Side-chain changes in an antibody Fv directed at CspB

The surface covered by this antibody Fv was a β-sheet face of the cold shock-like protein CspB from Gammaproteobacteria, where exposed aromatic side chains lay between lysine-bearing loops. All structures and outcomes reported here came from prediction rather than measurement.

Target sequence: METGTVKWFNNAKGFGFICPEGGGEDIFAHYSTIQMDGYRTLKAGQMVNFDVHQGPKGNHASLIVPLGLDVVLQEAIPQEHAALA

Starting design: VH: EVQLLESGGGLVQPGGSLRLSCAASGFTGEPLSMSWVRQAPGKGLEWVSSILVINDSADYADSVKGRFTISRDNSKNTLYLQMNSLRAEDTAVYYCAREEKAAGYYGLYMDVWGQGTTVTVSS VL: QAVLTQPASLSASPGASASLTCTLRSGINVDDYNIYWYQQKPGSPPQYLLRYYSDSSKQQGSGVPSRFSGSKDASANAGILLISGLQSEDEADYYCMIELIHKDVFGGGTKLTVL

In silico complex, binder last:
Amino acid sequence: METGTVKWFNNAKGFGFICPEGGGEDIFAHYSTIQMDGYRTLKAGQMVNFDVHQGPKGNHASLIVPLGLDVVLQEAIPQEHAALA
Amino acid sequence: EVQLLESGGGLVQPGGSLRLSCAASGFTGEPLSMSWVRQAPGKGLEWVSSILVINDSADYADSVKGRFTISRDNSKNTLYLQMNSLRAEDTAVYYCAREEKAAGYYGLYMDVWGQGTTVTVSS
Amino acid sequence: QAVLTQPASLSASPGASASLTCTLRSGINVDDYNIYWYQQKPGSPPQYLLRYYSDSSKQQGSGVPSRFSGSKDASANAGILLISGLQSEDEADYYCMIELIHKDVFGGGTKLTVL
């Protein structure tokens, strides 16, 4: 289990990258590994807990759990009606 | 120079199948996503499908869900579109495109396009 | 109702300016979206022109002349492609695009004729 801050996340395509708290390479995040109800998305600046797996194209985050400390989202692409789960 | 070359188009009867290929060359790094966009004769552009390169997750237009499958072969730098249960309305030129992250924002745009391959679905 | 609506055709003289609109469907606010623009000449694939979100968040495509620019008209709920100093090679079809959840959507395209 590691902690990091979401660097950016594309809500339409459902992917982005996490900056790990201790530094190091950015870690790939895909919506399918986000542990939340409803539409699975992240916001830039949001803190998360996650596991890391080495993939052929870099490190991938899994079991991504958003933390309760949210940073006000700056300009992400607003997604029409992301409420469907 | 980055280049995309589509192939595999042709004439097919309704209900038939085709597999389109898109050969990529000259990439200096991995794109974020690849896509298929089609254009029916005399009509506009219609997005068909995209695949995220890093994990192969895919999205499809409602009009093709369940019939078309996008895939990649990393070892051959090749994108595929498997088209099953073809209909007359699938008749189009099919373009392959590379998607890159727009500068200063988190969206994707299609920065490189192939020349297209023609699919005709007709009895 | 179409997500993006573009006029089918537009004509303008060489040296003039053309303003191409891309109107979003009611319920989709133009202020919330990147508007991407593509040019397609007869017999050729489309080419990326530019992205406009705001004056502080925009991107010109590689090799695209500065006479092409993007903007938005919030009162019309529309993205705008401005082409100034029109040249004969600007005669083409122009498509706008936005990203929706798990899909991309193109407008119907505008045929620009340079008379």

Binder residues carry the prefix HC (heavy chain) or LC (light chain), and residues without a prefix belong to the target. Numbering is sequential along each chain.

In the starting model, HC L32, HC L52, HC I54 and HC L108 lay over the patch formed by F15 and F28, while HC K101 and HC Y106 rested against W8. LC E99 and LC D104 formed salt bridges with K13. Each variant was made from, and compared with, the best design so far, called the incumbent.

1. The HC E30->A variant was predicted to bind about as strongly as the starting design. In CDR-H1, the glutamate had formed a salt bridge with K57, which alanine cannot make. The variant could not be placed reliably on the target, so the result only tentatively suggested that this bridge was dispensable. The change was not kept.

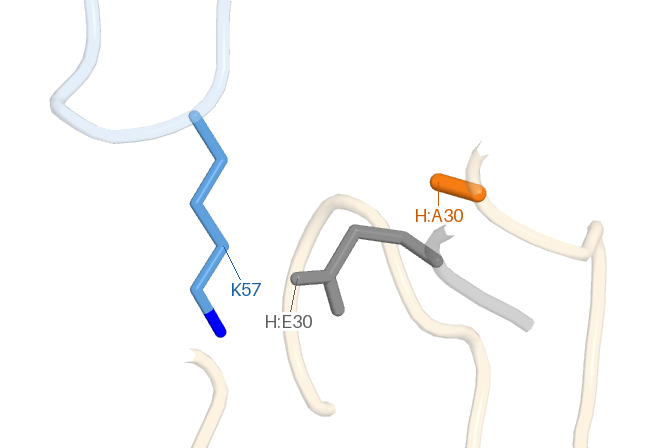
HC E30->A beside target K57, with the old side chain in gray, the new one in orange and the target in blue. The close-ups each come from a single predicted structure, whose polar contacts are dashed; the discussion ignores those that don't recur across predictions.

2. Our model estimated that LC Y53->F left binding essentially unchanged. The tyrosine had rested against E75, whereas phenylalanine, lacking the hydroxyl, made no lasting contact. HC I54 also lost its packing against K57. Neither contact appeared to contribute much, and the starting design remained the incumbent.

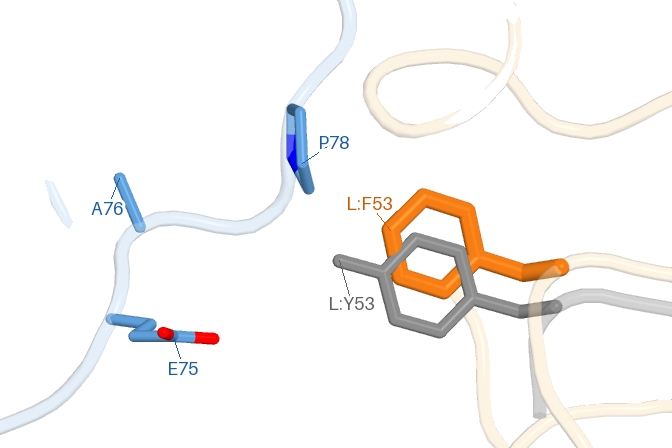
LC Y53->F with target E75, A76 and P78.

3. For HC L52->V with LC D104->R, the predicted result was poorer binding. The CDR-H2 leucine had lain against F15 and F28, and the CDR-L3 aspartate had paired with K13. Valine may have been too short to cover the rings, and arginine may have repelled the lysine, but no dependable structure was available to check either idea. Both changes were dropped.

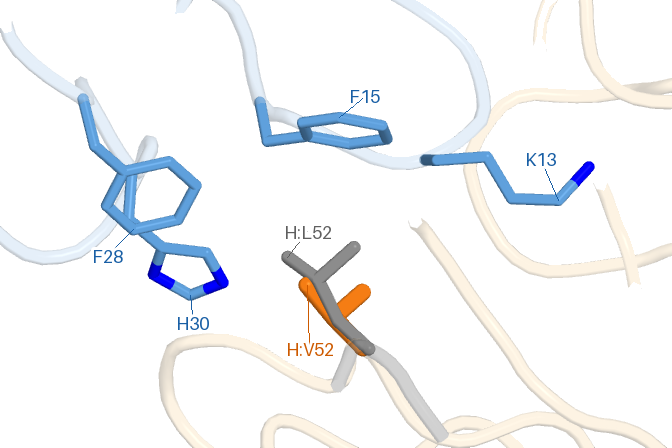
HC L52->V laid onto the earlier design's pose, with target K13, F15, F28 and H30.

4. When LC Y53->K was introduced, the modelled complex was about as tight as before. A lysine in this CDR-L2 position could in principle have paired with E75, but it found no stable partner, and the binder shifted on the target. As with phenylalanine, losing the tyrosine's contact seemed to cost little. The incumbent stood.

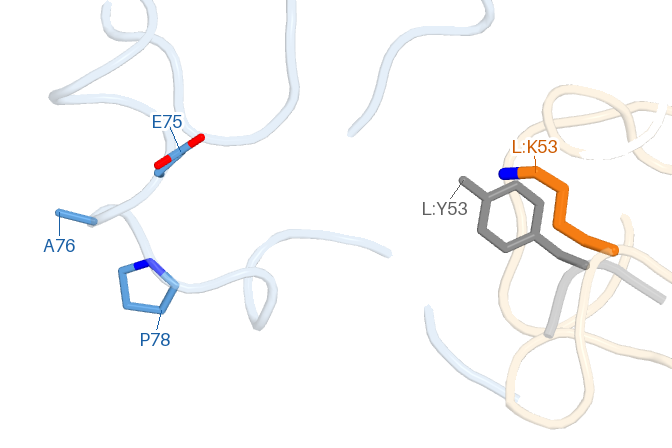
LC Y53->K with target E75, A76 and P78.

5. Applied to this binder, HC I54->M was predicted to be highly beneficial. The CDR-H2 isoleucine had contacted F28, K57 and H60. Methionine kept the packing against F28 and K57 and hydrogen-bonded to H60 through its backbone. The binder also moved, bringing HC E99 into a salt bridge with K13 and HC Y105 against E80. A flexible, unbranched side chain probably let the loop settle more favorably on the sheet. This variant became the incumbent.

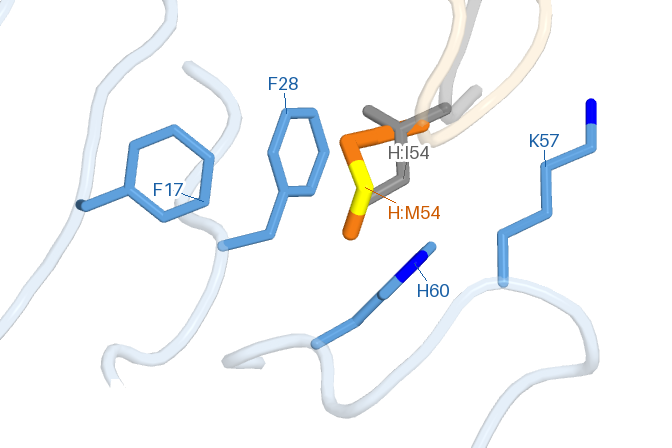
HC I54->M with target F17, F28, K57 and H60.

6. The variant combining HC L32->H and HC S57->T was expected to bind far less strongly. In the incumbent, the CDR-H1 leucine sat against W8, F15 and F17, and the CDR-H2 serine both touched and hydrogen-bonded to H30. A polar histidine may have suited the aromatic cluster poorly, or threonine's methyl group may have crowded H30. The variant's placement was too uncertain to tell, and it was discarded.

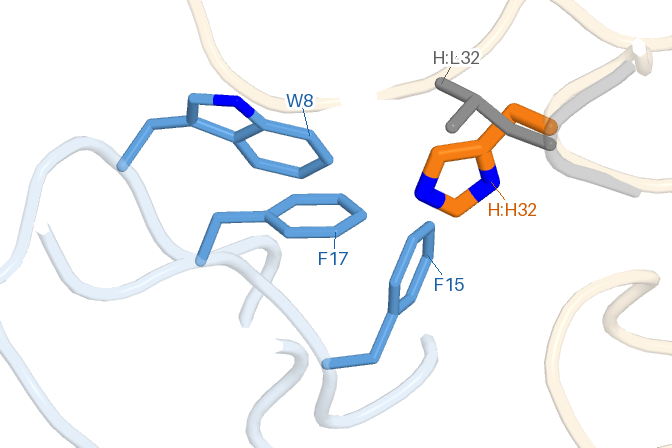
HC L32->H superimposed on the earlier design's pose, with target W8, F15 and F17.

7. Our model estimated that HC L32->V with LC L100->F diminished binding. Valine retained F15 but no longer reached W8 or F17, and the CDR-L3 phenylalanine only grazed A12. As the binder shifted, it gained packing on F28 and K13 and lost contacts with E80 and Y39. Reduced coverage of the aromatic cluster was a plausible cause, although the changes were not separated. Neither was kept.

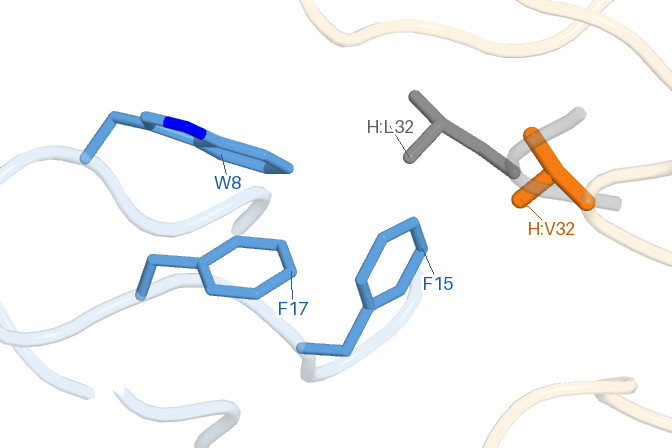
HC L32->V with target W8, F15 and F17.

8. For HC Y106->I, the computed result was little effect on binding. The CDR-H3 tyrosine had packed against W8 and A44, while isoleucine met W8, E75 and I77 in a shifted complex that separated HC Y105 from E80. The backbone hydrogen bond to N10 persisted, suggesting that this position did not need an aromatic ring. The incumbent was retained.

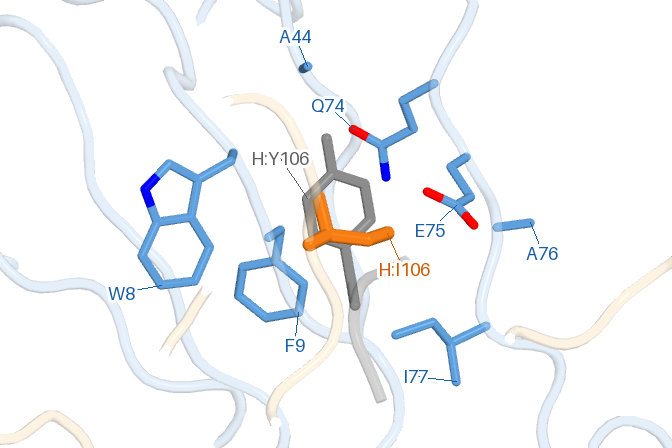
HC Y106->I with target W8, F9, A44, Q74, E75, A76 and I77.

9. When HC Y106->T and LC Y33->L were introduced, the predicted complex was tighter. Threonine kept the W8 contact and the backbone bond to N10, and exchanged A44 for F9. In CDR-L1, leucine gave up the tyrosine's packing and hydrogen bond at A83 and merely brushed A82. HC Y105 again lost E80. A smaller residue may have fitted better beside W8 and F9, but the contacts did not clearly explain the gain. Both changes were carried forward.

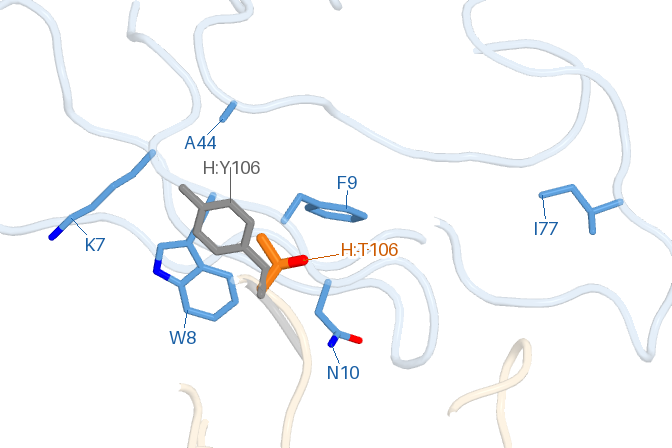
HC Y106->T with target K7, W8, F9, N10, A44 and I77.

10. Applied to the new incumbent, HC D56->Y and LC L33->Q were predicted to be roughly neutral. The CDR-H2 aspartate's salt bridge with K57 gave way to a glancing contact with P56, and the binder shifted. Glutamine skimmed P78 much as leucine had skimmed A82. Charge pairing with K57 again appeared to matter little, and neither change was adopted.

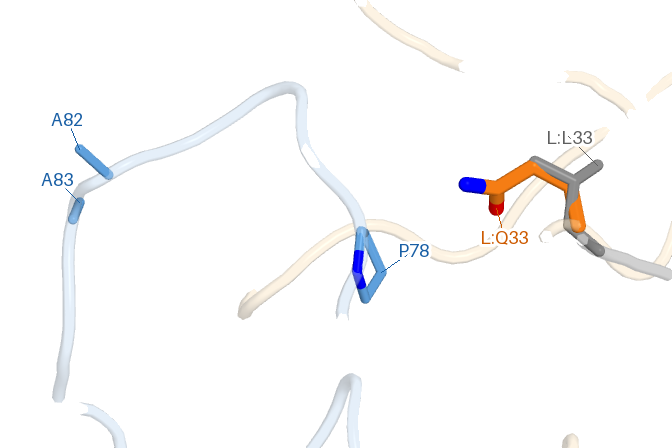
LC L33->Q with target P78, A82 and A83.

11. The variant carrying LC E99->S and LC L100->K was predicted to bind much less strongly. The CDR-L3 glutamate had hydrogen-bonded to N10 and rested on A12, whereas serine lay against K13. The lysine, like the leucine, made only marginal contact. LC H102 gained packing on K13, but HC L52 lost it, and HC T106 left F9. The missing hydrogen bond or the more positive charge near K13 could have been responsible. The incumbent stood.

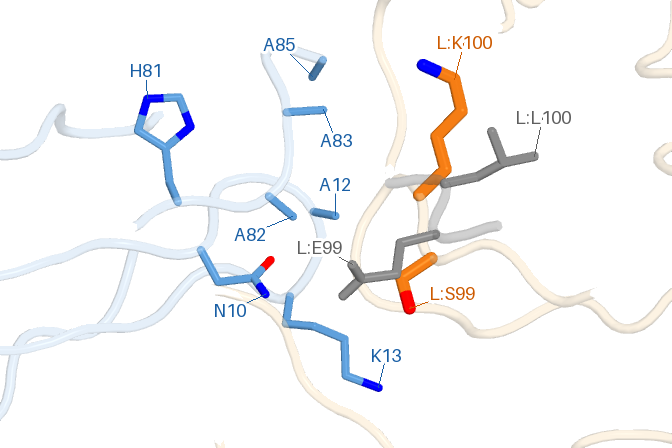
LC E99->S and LC L100->K with target N10, A12, K13, H81, A82, A83 and A85.

12. Our model estimated that HC S50->A with HC E99->D weakened binding. The CDR-H2 serine had lightly touched K13, and the CDR-H3 glutamate had formed a salt bridge with it. Neither replacement held a contact with the target. Aspartate preserved the charge but was apparently too short to reach K13, although removal of the serine hydroxyl may also have contributed. The pair was dropped.

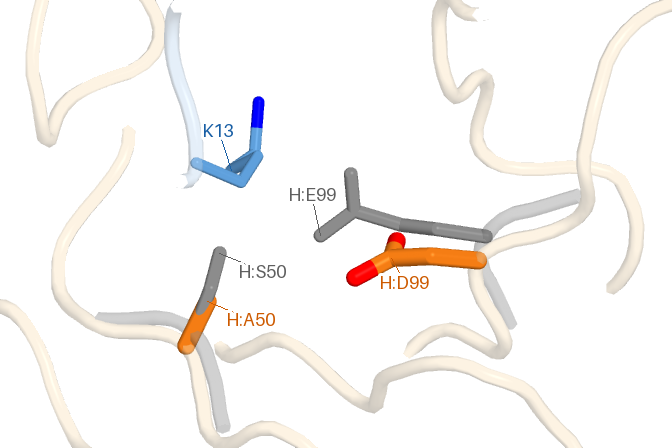
HC E99->D and HC S50->A with target K13.

13. For HC L52->I with HC Y105->S, the predicted result was improved binding. Isoleucine retained the leucine's contacts with K13 and F15 and also reached F28. HC position 105 had no persistent contact before or after the change. Fuller coverage of the aromatic patch was the more visible explanation, but an indirect effect of serine on CDR-H3 could not be excluded. Both changes entered the incumbent.

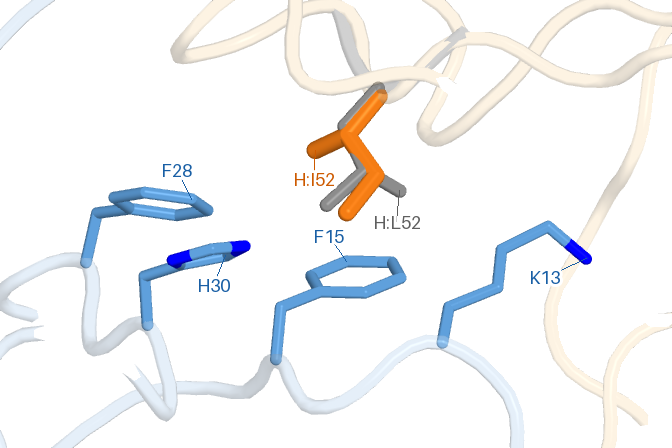
HC L52->I with target K13, F15, F28 and H30.

14. When HC E99->Q and HC T106->S were introduced, the modelled complex was neither clearly tighter nor weaker. Glutamine lost the salt bridge but stayed just within reach of K13. Serine kept the backbone bond to N10, packed against W8 in place of F9, and hydrogen-bonded to the F9 backbone. Either the effects offset each other or both were small. The incumbent was unchanged.

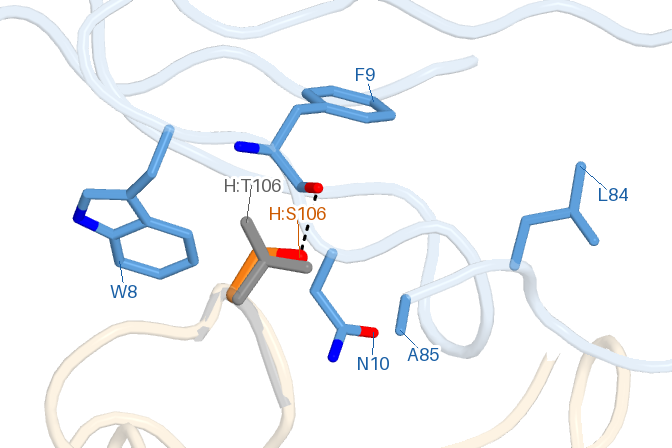
HC T106->S with target W8, F9, N10, L84 and A85.

15. Applied together, HC S33->Q and HC L108->W were predicted to be detrimental to binding. Glutamine lay against K13 as serine had, and the CDR-H3 tryptophan added W8 and N10 to the leucine's contacts with K13 and F15. LC E99 gained a salt bridge with K13, but HC L32 lost W8 and F15, and HC I52 lost K13. The added bulk may have displaced these well-placed neighbors. Neither change was kept.

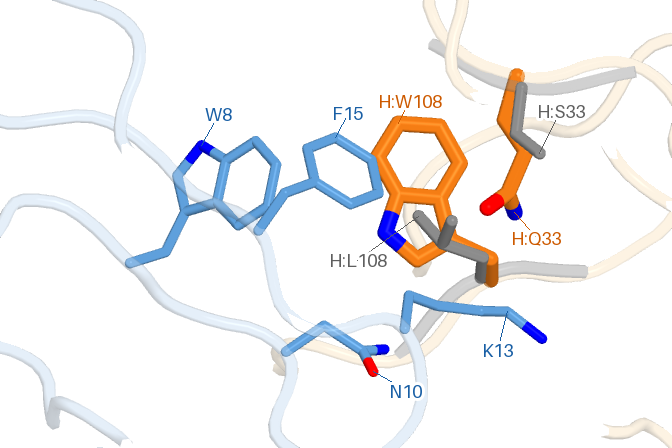
HC L108->W and HC S33->Q with target W8, N10, K13 and F15.

16. The variant with HC L108->F and LC L33->Y was expected to bind about as strongly as the incumbent. Phenylalanine reached the same residues as tryptophan had, without dislodging HC L32, and the restored tyrosine rested on P78. HC M54 gained F17, while HC S57 lost its packing on H30. The wider contact brought no evident advantage, and the incumbent was retained.

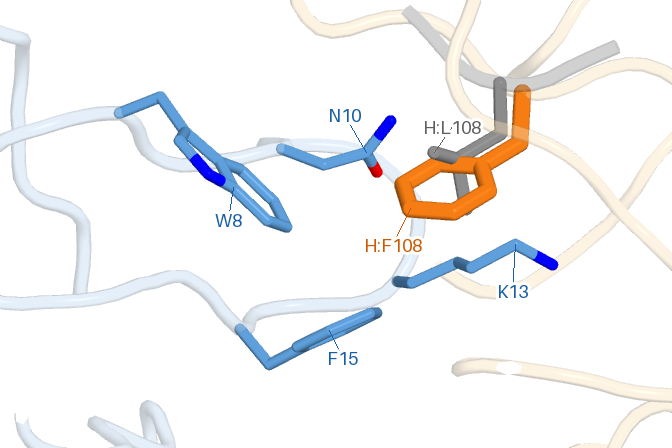
HC L108->F with target W8, N10, K13 and F15.

17. Our model estimated that HC I52->Q with LC K103->S greatly diminished binding. Glutamine kept F15 and hydrogen-bonded to the K13 backbone but lost F28. The serine only grazed K13, where the lysine had made no stable contact. LC E99 replaced HC E99 in a salt bridge with K13, HC S33 left K13, and HC N55 left H30. A polar amide on the aromatic patch was the likelier cause, though it was not tested alone. The variant was discarded.

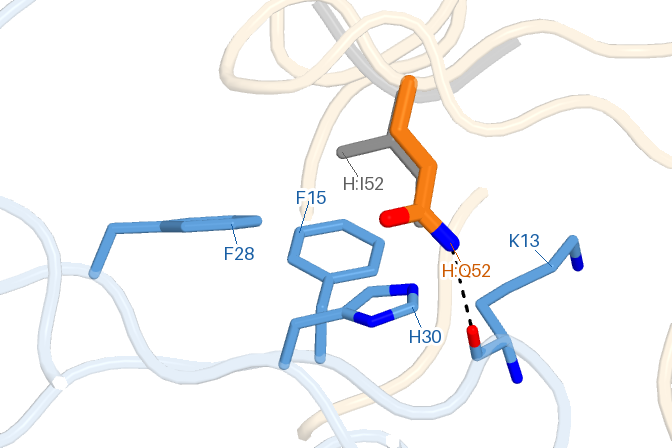
HC I52->Q with target K13, F15, F28 and H30.

The best design overall was variant 13, which carried HC L52->I, HC I54->M, HC Y105->S, HC Y106->T and LC Y33->L. It was predicted to bind far better than the starting design, and its interface was modelled with confidence.

Final design: VH: EVQLLESGGGLVQPGGSLRLSCAASGFTGEPLSMSWVRQAPGKGLEWVSSIIVMNDSADYADSVKGRFTISRDNSKNTLYLQMNSLRAEDTAVYYCAREEKAAGSTGLYMDVWGQGTTVTVSS VL: QAVLTQPASLSASPGASASLTCTLRSGINVDDLNIYWYQQKPGSPPQYLLRYYSDSSKQQGSGVPSRFSGSKDASANAGILLISGLQSEDEADYYCMIELIHKDVFGGGTKLTVL

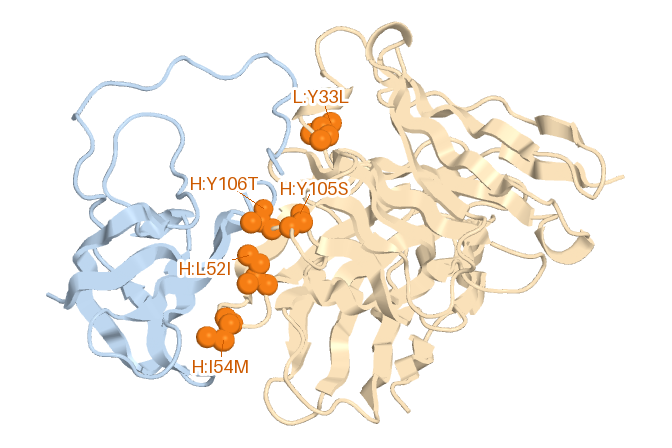
The whole final complex, with the target in pale blue, the binder in pale orange and side chains that differ from the start as orange spheres.

Overall, the predictions favored medium-sized hydrophobic side chains over the target's aromatic face: HC L32 on W8, F15 and F17, HC I52 across F15 and F28, and HC L108 on F15 and K13. The clearest preference was for flexible HC M54 beside F28, K57 and H60, the only gain traced to a single change.

Around this core, the favored designs had HC E99 reaching K13, LC E99 hydrogen-bonded to N10, HC S57 to H30, and the LC H102 backbone to that of A12. HC position 106 accepted several side chains, all of which preserved its backbone bond to N10. Salt bridges to K57, and contacts from LC positions 33 and 53 to the target's C-terminal stretch, appeared to count for little.

The predictions disfavored variants with shorter or polar residues at HC positions 32 and 52, a more positive CDR-L3 near K13, a shorter acid at HC position 99, or added bulk at HC positions 33 and 108 together. Each of these cautions rested on paired changes, so the share of any one residue remained an inference.